# Nanobody variants against a DUF5615 domain-containing protein

Target, a bacterial DUF5615 domain-containing protein: MKVRFLLDENLSPRLKLAILRLNPHLDVLRVGESEAPALGTLDPDILIYLQSSQRILLTDNRKSMPQHLEAHWACGGFIWGLFWLRPKASLRELAENIILIWETTEAEEWKDQLIWIPLQ

Starting nanobody (both chains are numbered sequentially): ELQLVESGGGLVQAGGSLTVSCAASGRISDLKMTGWSRQAPGKERELVAVIIFSRLITYADTVKGRFTISRDNAKNTLYLQMNSLKPEDTAMYYCAASYQPSVDWEYWGQGTQVTVSG

Co-folded model of the target and the binder:
């Protein structure tokens, strides 16, 4: 399956635009959009959404998310991957990495994987 | 435990080429994230190149177009082919690997010195 993405509500809305400018065929939603979790949705409910919607989460939440992931796994849940954004990464570098991941990998490969982007 | 051993470092003239190698003590095809970092004296370590899932390959901007990362699964070896070397490429080069993509590398080699003169 092609990878699909959810952008956390704290990320710049310009990131979605930068991704789609490079390739408009990518399936990218942002928290708060129609068909995405509402703004302020708590992390455990975000993880449930990610599993059912088959989306990789892009987020800068390194503080509370690891604890919620452990609880999600302990209940038999899984995710389609989670990407933490490196501080000070440019929108262009992030968007280029997302396009490369979409072009060269499949959603099944990212199951329960956690990485930093950009891939440096 | 998995061990990573780098080799092939040395002294090379600016504009020259060099290949460094990293031998893995286990099956390299099981290592879903493999790569090279480097550290020059007085500087922080920087990631140079990485392979994830055998097909996802990225490079630091400072080496794009000059360096090529590759693997030989039959030899359990990771390579870094370095072309058009510059004095700024002088560093200790470290091999790294993890069984799964992760925010931290699980295993590191001891490093091999590359010195570019001229």

All structures and effects on binding are a model's predictions, presumably reasonable but not measured.

## The CDR2 and CDR3 loops

Mutant 1. Does changing the binder's phenylalanine 53 to leucine, serine 102 to glycine and valine 103 to leucine bring stronger binding than the starting template has?

Result: No, predicted binding weakens greatly, and the template stays. In CDR2, Phe53 rests against target Thr105, Glu109 and Trp110. In CDR3, Ser102 grazes target Leu114 and Ile115, while Val103 meets target Trp84, Ile115 and Trp116. The mutant cannot be placed reliably, and this comparison alone cannot apportion the blame.

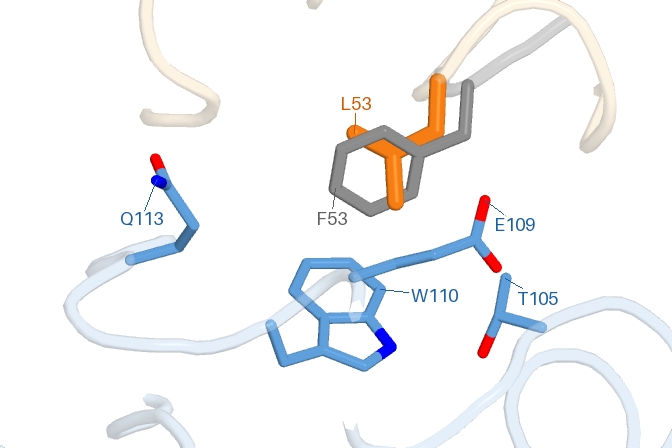
Phenylalanine 53 to leucine, laid onto the template's pose near target Thr105, Glu109 and Trp110, with the old side chain gray, the new one orange and target residues blue. Dashes in these pictures mark polar contacts in a single prediction; a bond that most other predictions lack is treated as absent in the text.

Mutant 2. Does valine 103 to leucine alone compromise the binder's recognition of the target?

Result: No, predicted recognition improves, and this mutant becomes the template. Leucine keeps valine's contacts with target Trp84, Ile115 and Trp116 and also reaches Leu114. Its extra carbon may cover this hydrophobic patch better, at least in this version of CDR3.

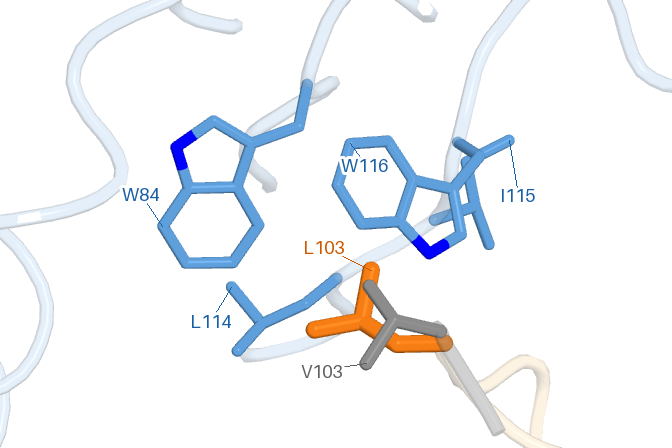
Valine 103 to leucine beside target Trp84, Leu114, Ile115 and Trp116.

Mutant 3. What happens to affinity when tyrosine 59 to histidine and proline 101 to valine are introduced into the binder?

Result: Predicted affinity rises, and both swaps enter the template. Tyr59 in CDR2 only brushes target Gln120, and His59 has no lasting contact. Pro101 leans on target Trp110 and Gln113, whereas Val101 lies against Gln113 and Ile115 and forms a backbone hydrogen bond to Gln113. Replacing proline frees a backbone NH and loosens the loop, which may permit that bond, though neither swap is tested alone.

Elsewhere, binder Arg55 gains a hydrogen bond to the backbone of target Glu103. Binder Leu56 loses target Ile101, and binder Leu103 loses target Trp84 and Ile115.

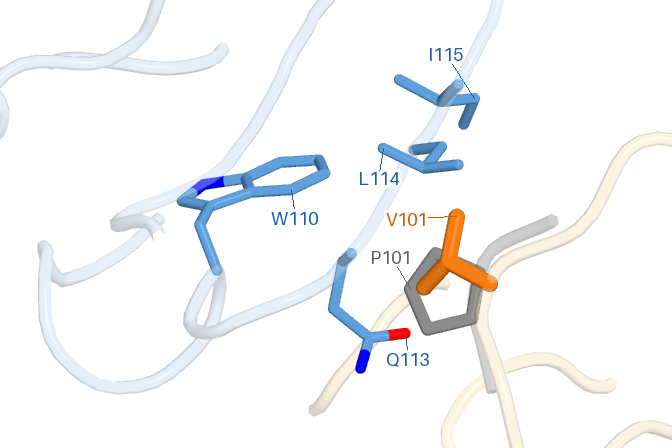
Proline 101 to valine beside target Trp110, Gln113, Leu114 and Ile115.

## CDR2 and the target's helical patch

Mutant 4. What is the call on the binder swaps arginine 55 to glutamine, leucine 56 to serine and threonine 58 to tryptophan: keep, cut or indifferent?

Result: Cut; modelled binding worsens sharply. Arg55 bonds to the backbone of target Glu103 and lies along Thr104. Leu56 nestles among target Leu100, Thr105, Trp110 and Leu119, the last of which also touches binder Thr58. No dependable complex emerges for the mutant. Lost charge, lost hydrophobic packing and tryptophan's bulk could each contribute.

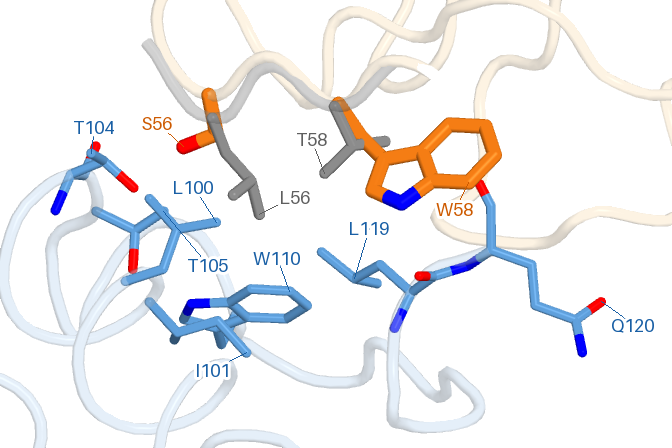
Leucine 56 to serine and threonine 58 to tryptophan, overlaid on the template's pose near target Leu100, Trp110 and Leu119.

Mutant 5. Is a binder with phenylalanine 53 to leucine and arginine 55 to glycine worse at binding than the template?

Result: Yes, it is predicted to be far worse and is dropped. The swaps remove both the ring that lies against target Trp110 and the side chain that reaches the backbone of target Glu103. The new contacts are uncertain, but CDR2 plausibly loses two supports at once.

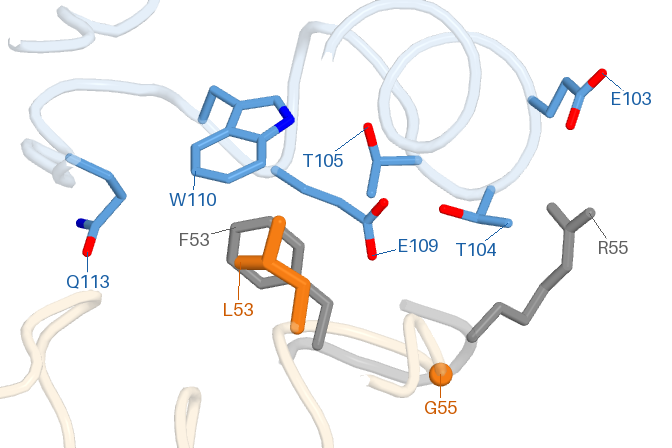
Phenylalanine 53 to leucine and arginine 55 to glycine, overlaid on the template's pose near target Glu103, Thr104 and Trp110.

## CDR1, CDR3 and the stretch from target Gln113 to Trp116

Mutant 6. If we change the binder's lysine 32 to asparagine, do we lose affinity?

Result: Yes, computed affinity falls steeply, so lysine stays. Lys32 in CDR1 rests against target Gln113, the residue that CDR3 also holds. The shorter, uncharged asparagine may not span the gap, although the model offers no trustworthy arrangement to confirm this.

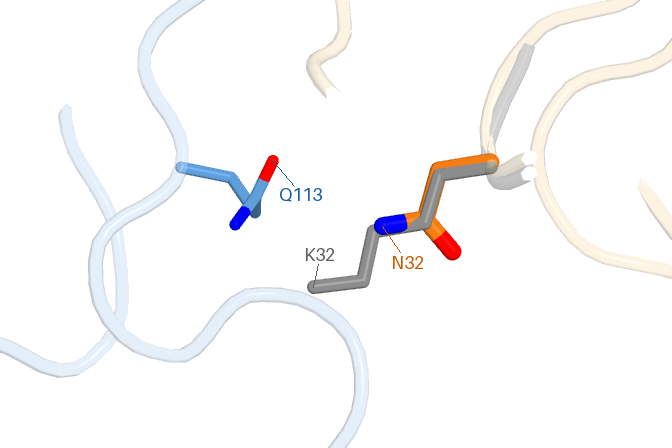
Lysine 32 to asparagine, overlaid on the template's pose near target Gln113.

Mutant 7. Does valine 101 to alanine make the binder hold more strongly than the template?

Result: No, predicted binding is much weaker, and the template keeps valine. Val101 contacts target Gln113 and Ile115 and bonds to Gln113 through its backbone. Alanine has less surface to offer but could make the same bond. With no settled position for the mutant, the contacts do not explain so large a loss.

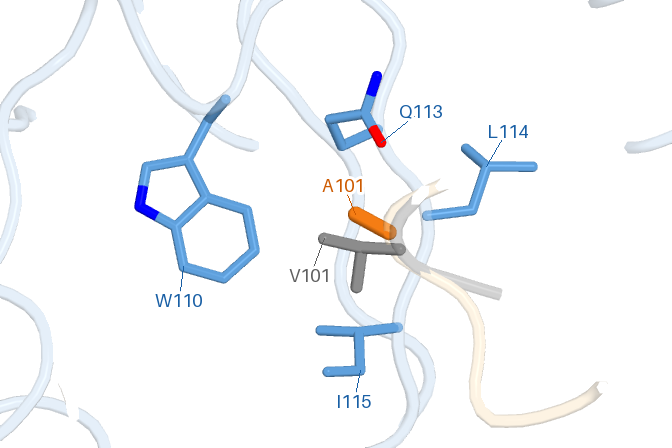
Valine 101 to alanine, overlaid on the template's pose near target Gln113 and Ile115.

Mutant 8. Does returning the binder's leucine 103 to valine compromise recognition?

Result: No, predicted recognition is about the same, and the template is unchanged. Leu103 now sits against only target Trp116, which valine just skims. Leucine's advantage in mutant 2 may have depended on the broader contacts that disappear in mutant 3.

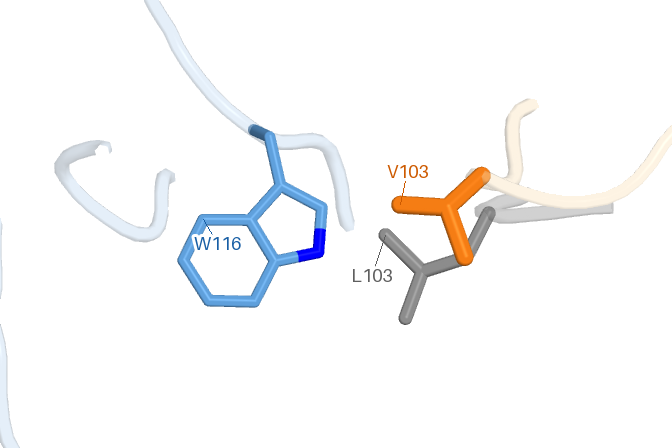
Leucine 103 to valine beside target Trp116.

## CDR2 around target Thr105 and Trp110

Mutant 9. What happens to affinity when phenylalanine 53 to isoleucine is introduced into the binder?

Result: Predicted affinity drops heavily, so phenylalanine stays. Its flat ring covers target Thr105, Glu109 and Trp110, while the isoleucine mutant finds no convincing fit. Both residues are hydrophobic, which suggests that size and shape matter here too.

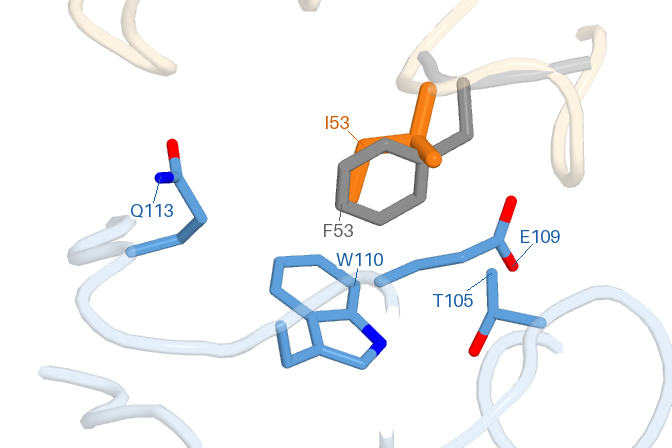
Phenylalanine 53 to isoleucine, overlaid on the template's pose near target Thr105, Glu109 and Trp110.

Mutant 10. Keep, cut or indifferent: what is the call on the binder's arginine 55 to histidine?

Result: Cut; computed binding is far worse. Arginine bonds to the backbone of target Glu103 and rests on Thr104. Histidine instead hydrogen-bonds to the target's Thr104 backbone and Glu109 and touches Thr105, while binder Leu103 regains target Trp84 and Ile115.

These reasonable-looking contacts do not account for the loss. One possibility is that the acidic surroundings favor arginine's positive charge over a mostly neutral histidine.

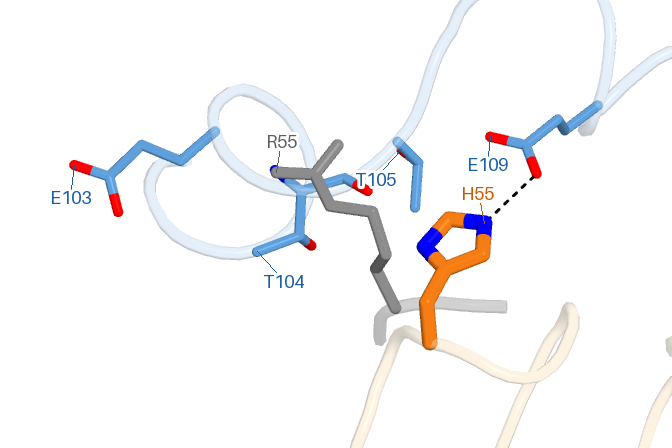
Arginine 55 to histidine beside target Glu103, Thr104, Thr105 and Glu109.

Mutant 11. Is a binder carrying only phenylalanine 53 to leucine worse than the template?

Result: Yes, its predicted binding is much worse, and it is set aside. Leucine still meets target Glu109 and Trp110 but loses Thr105. Like isoleucine, it seems unable to replace the ring's broad face. This swap could therefore be enough to explain mutants 1 and 5.

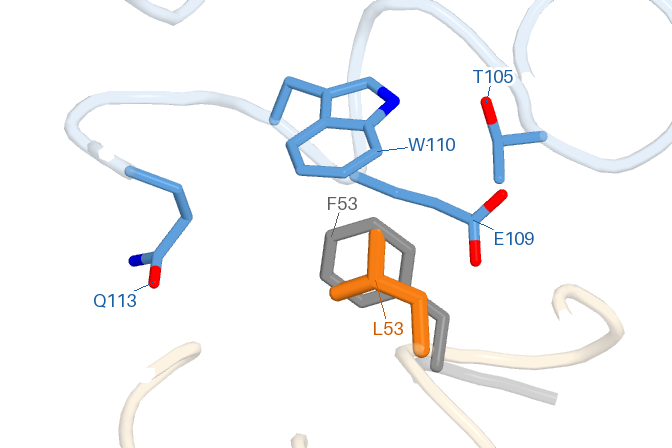
Phenylalanine 53 to leucine beside target Thr105, Glu109 and Trp110.

Mutant 12. If we combine phenylalanine 53 to leucine, serine 102 to glycine and leucine 103 to valine in the binder, do we lose affinity?

Result: Yes, modelled affinity falls a long way, and the template stands. Ser102 only grazes target Leu114, and Leu103 contacts target Trp116; where their replacements sit is unresolved. Losing the ring at binder position 53 is the likeliest cause, given mutant 11, and the CDR3 swaps do not rescue it.

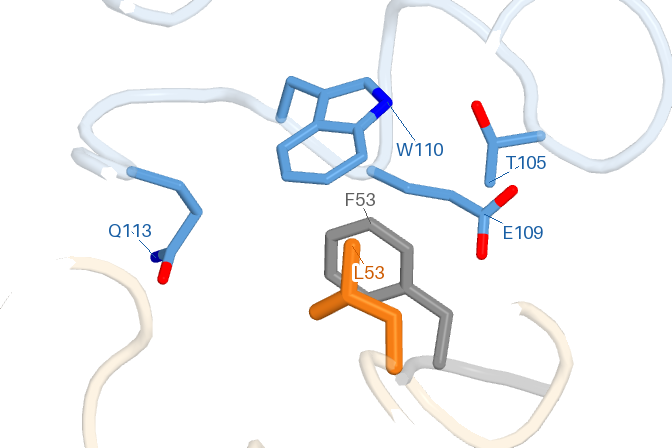
Phenylalanine 53 to leucine with target Thr105, Glu109, Trp110 and Gln113.

Mutant 13. Do the binder swaps isoleucine 52 to leucine and arginine 55 to lysine bring stronger binding?

Result: No, predicted binding weakens greatly, and neither is kept. Ile52 touches target Leu119, and Arg55 engages target Glu103 and Thr104. The mutant preserves hydrophobicity and charge yet has no well-defined binding position. Arginine's forked hydrogen-bonding tip or isoleucine's branching may matter, but the two cannot be separated here.

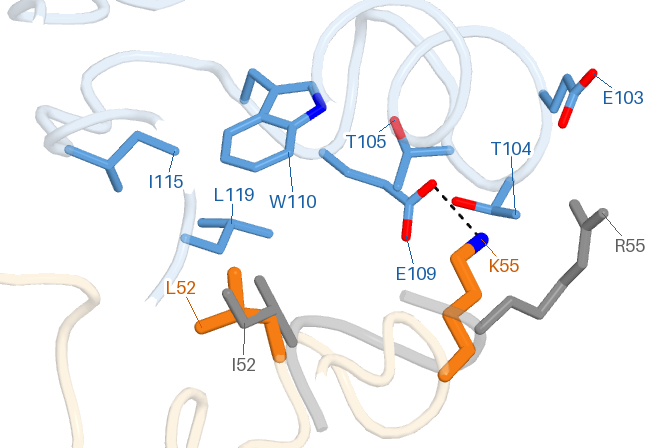
Arginine 55 to lysine and isoleucine 52 to leucine beside target Glu103, Thr104 and Leu119.

Mutant 14. Do lysine 32 to histidine, leucine 56 to phenylalanine and valine 101 to isoleucine compromise the binder's recognition of the target?

Result: Yes, predicted recognition is severely compromised, and all three are discarded. Lys32 and Val101 both contact target Gln113, while Leu56 sits among target Leu100, Thr105, Trp110 and Leu119. Phenylalanine might crowd that site, or the other swaps might disturb the hold on Gln113. The modelled complex is too uncertain to decide.

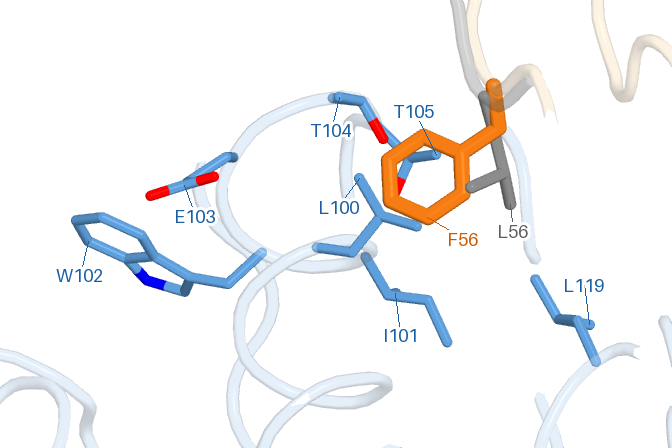
Leucine 56 to phenylalanine, overlaid on the template's pose near target Leu100, Thr105 and Leu119.

Mutant 15. What happens to affinity when the binder takes phenylalanine 53 to aspartate and serine 102 to phenylalanine?

Result: Computed affinity falls sharply, so the template remains. No clear placement is found, but aspartate would trade the ring's packing for a negative charge beside target Glu109, probably causing repulsion. A bulky ring may also fit poorly where the small Ser102 skims target Leu114.

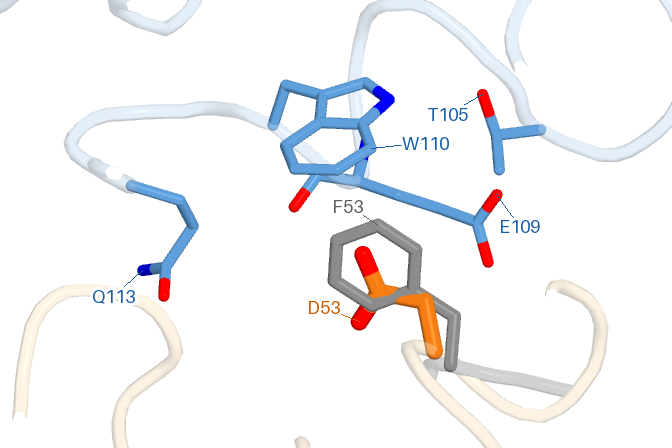
Phenylalanine 53 to aspartate, overlaid on the template's pose near target Thr105, Glu109 and Trp110.

Mutant 16. What is the call on the binder's leucine 56 to asparagine: keep, cut or indifferent?

Result: Cut; predicted binding is much poorer. Asparagine is close to leucine in size, but its amide needs hydrogen-bond partners. Burying it among target Leu100, Trp110 and Leu119 is probably costly, though its contacts cannot be read with confidence. The same reasoning fits the serine in mutant 4.

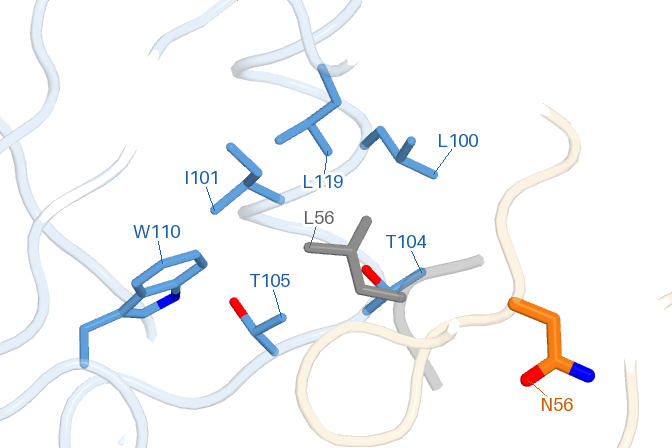
Leucine 56 to asparagine, overlaid on the template's pose near target Leu100, Thr105, Trp110 and Leu119.

## CDR3 beside the target's strand

Mutant 17. Is a binder with valine 101 to alanine, serine 102 to glycine and leucine 103 to valine worse than the template?

Result: No, it is predicted to bind better and becomes the template. Ala101 keeps the backbone hydrogen bond to target Gln113 but gives up valine's packing on Gln113 and Ile115. Gly102 lightly brushes target Leu114 and Ile115, and Val103 has no steady hold on target Trp116.

Reduced packing does not explain a gain. Alone, the alanine swap is very harmful and the valine swap neutral, so the benefit appears to involve glycine or the combination. Glycine's flexibility may let the loop present its backbone with less strain.

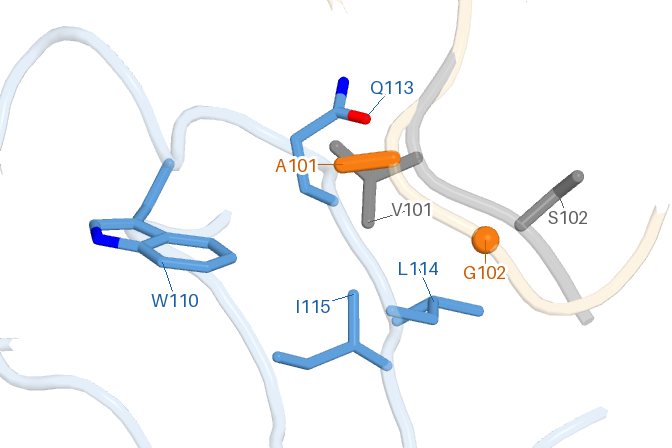
Valine 101 to alanine and serine 102 to glycine beside target Gln113, Leu114 and Ile115.

## The whole interface

Mutant 17 is the best design overall, with a confidently modelled interface and far better predicted binding than the start. Its net swaps are tyrosine 59 to histidine, proline 101 to alanine and serine 102 to glycine.

Its sequence: ELQLVESGGGLVQAGGSLTVSCAASGRISDLKMTGWSRQAPGKERELVAVIIFSRLITHADTVKGRFTISRDNAKNTLYLQMNSLKPEDTAMYYCAASYQAGVDWEYWGQGTQVTVSG

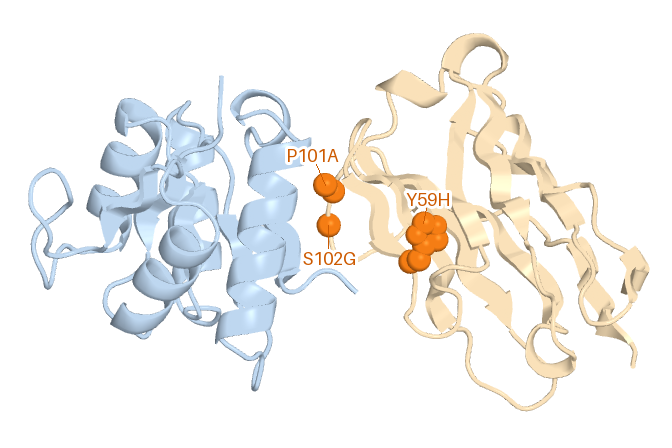
The final complex, with the target pale blue, the binder pale orange and side chains that differ from the start as orange spheres.

In CDR2, the predictions favor an aromatic Phe53 against target Thr105, Glu109 and Trp110, and a long, positive Arg55 bonding to the backbone of target Glu103 and Thr104. They also favor an aliphatic Leu56 among target Leu100, Thr105, Trp110 and Leu119, with binder Thr58 alongside.

Target Gln113 is the other focus. Binder Lys32 lies against it, while binder Gln100 and the backbone of Ala101 form hydrogen bonds to it. Small residues at binder positions 101 and 102 are favored together, as tested with Val103, and the value of leucine at 103 depends on the surrounding loop.

The predictions argue against aliphatic replacements for the binder's Phe53, histidine at 55, asparagine at 32 or 56, and alanine at 101 without its neighboring swaps. Other replacements at 32, 52, 53, 55, 56 and 58 also fare badly, but they are tested only in combination, so their individual costs remain uncertain.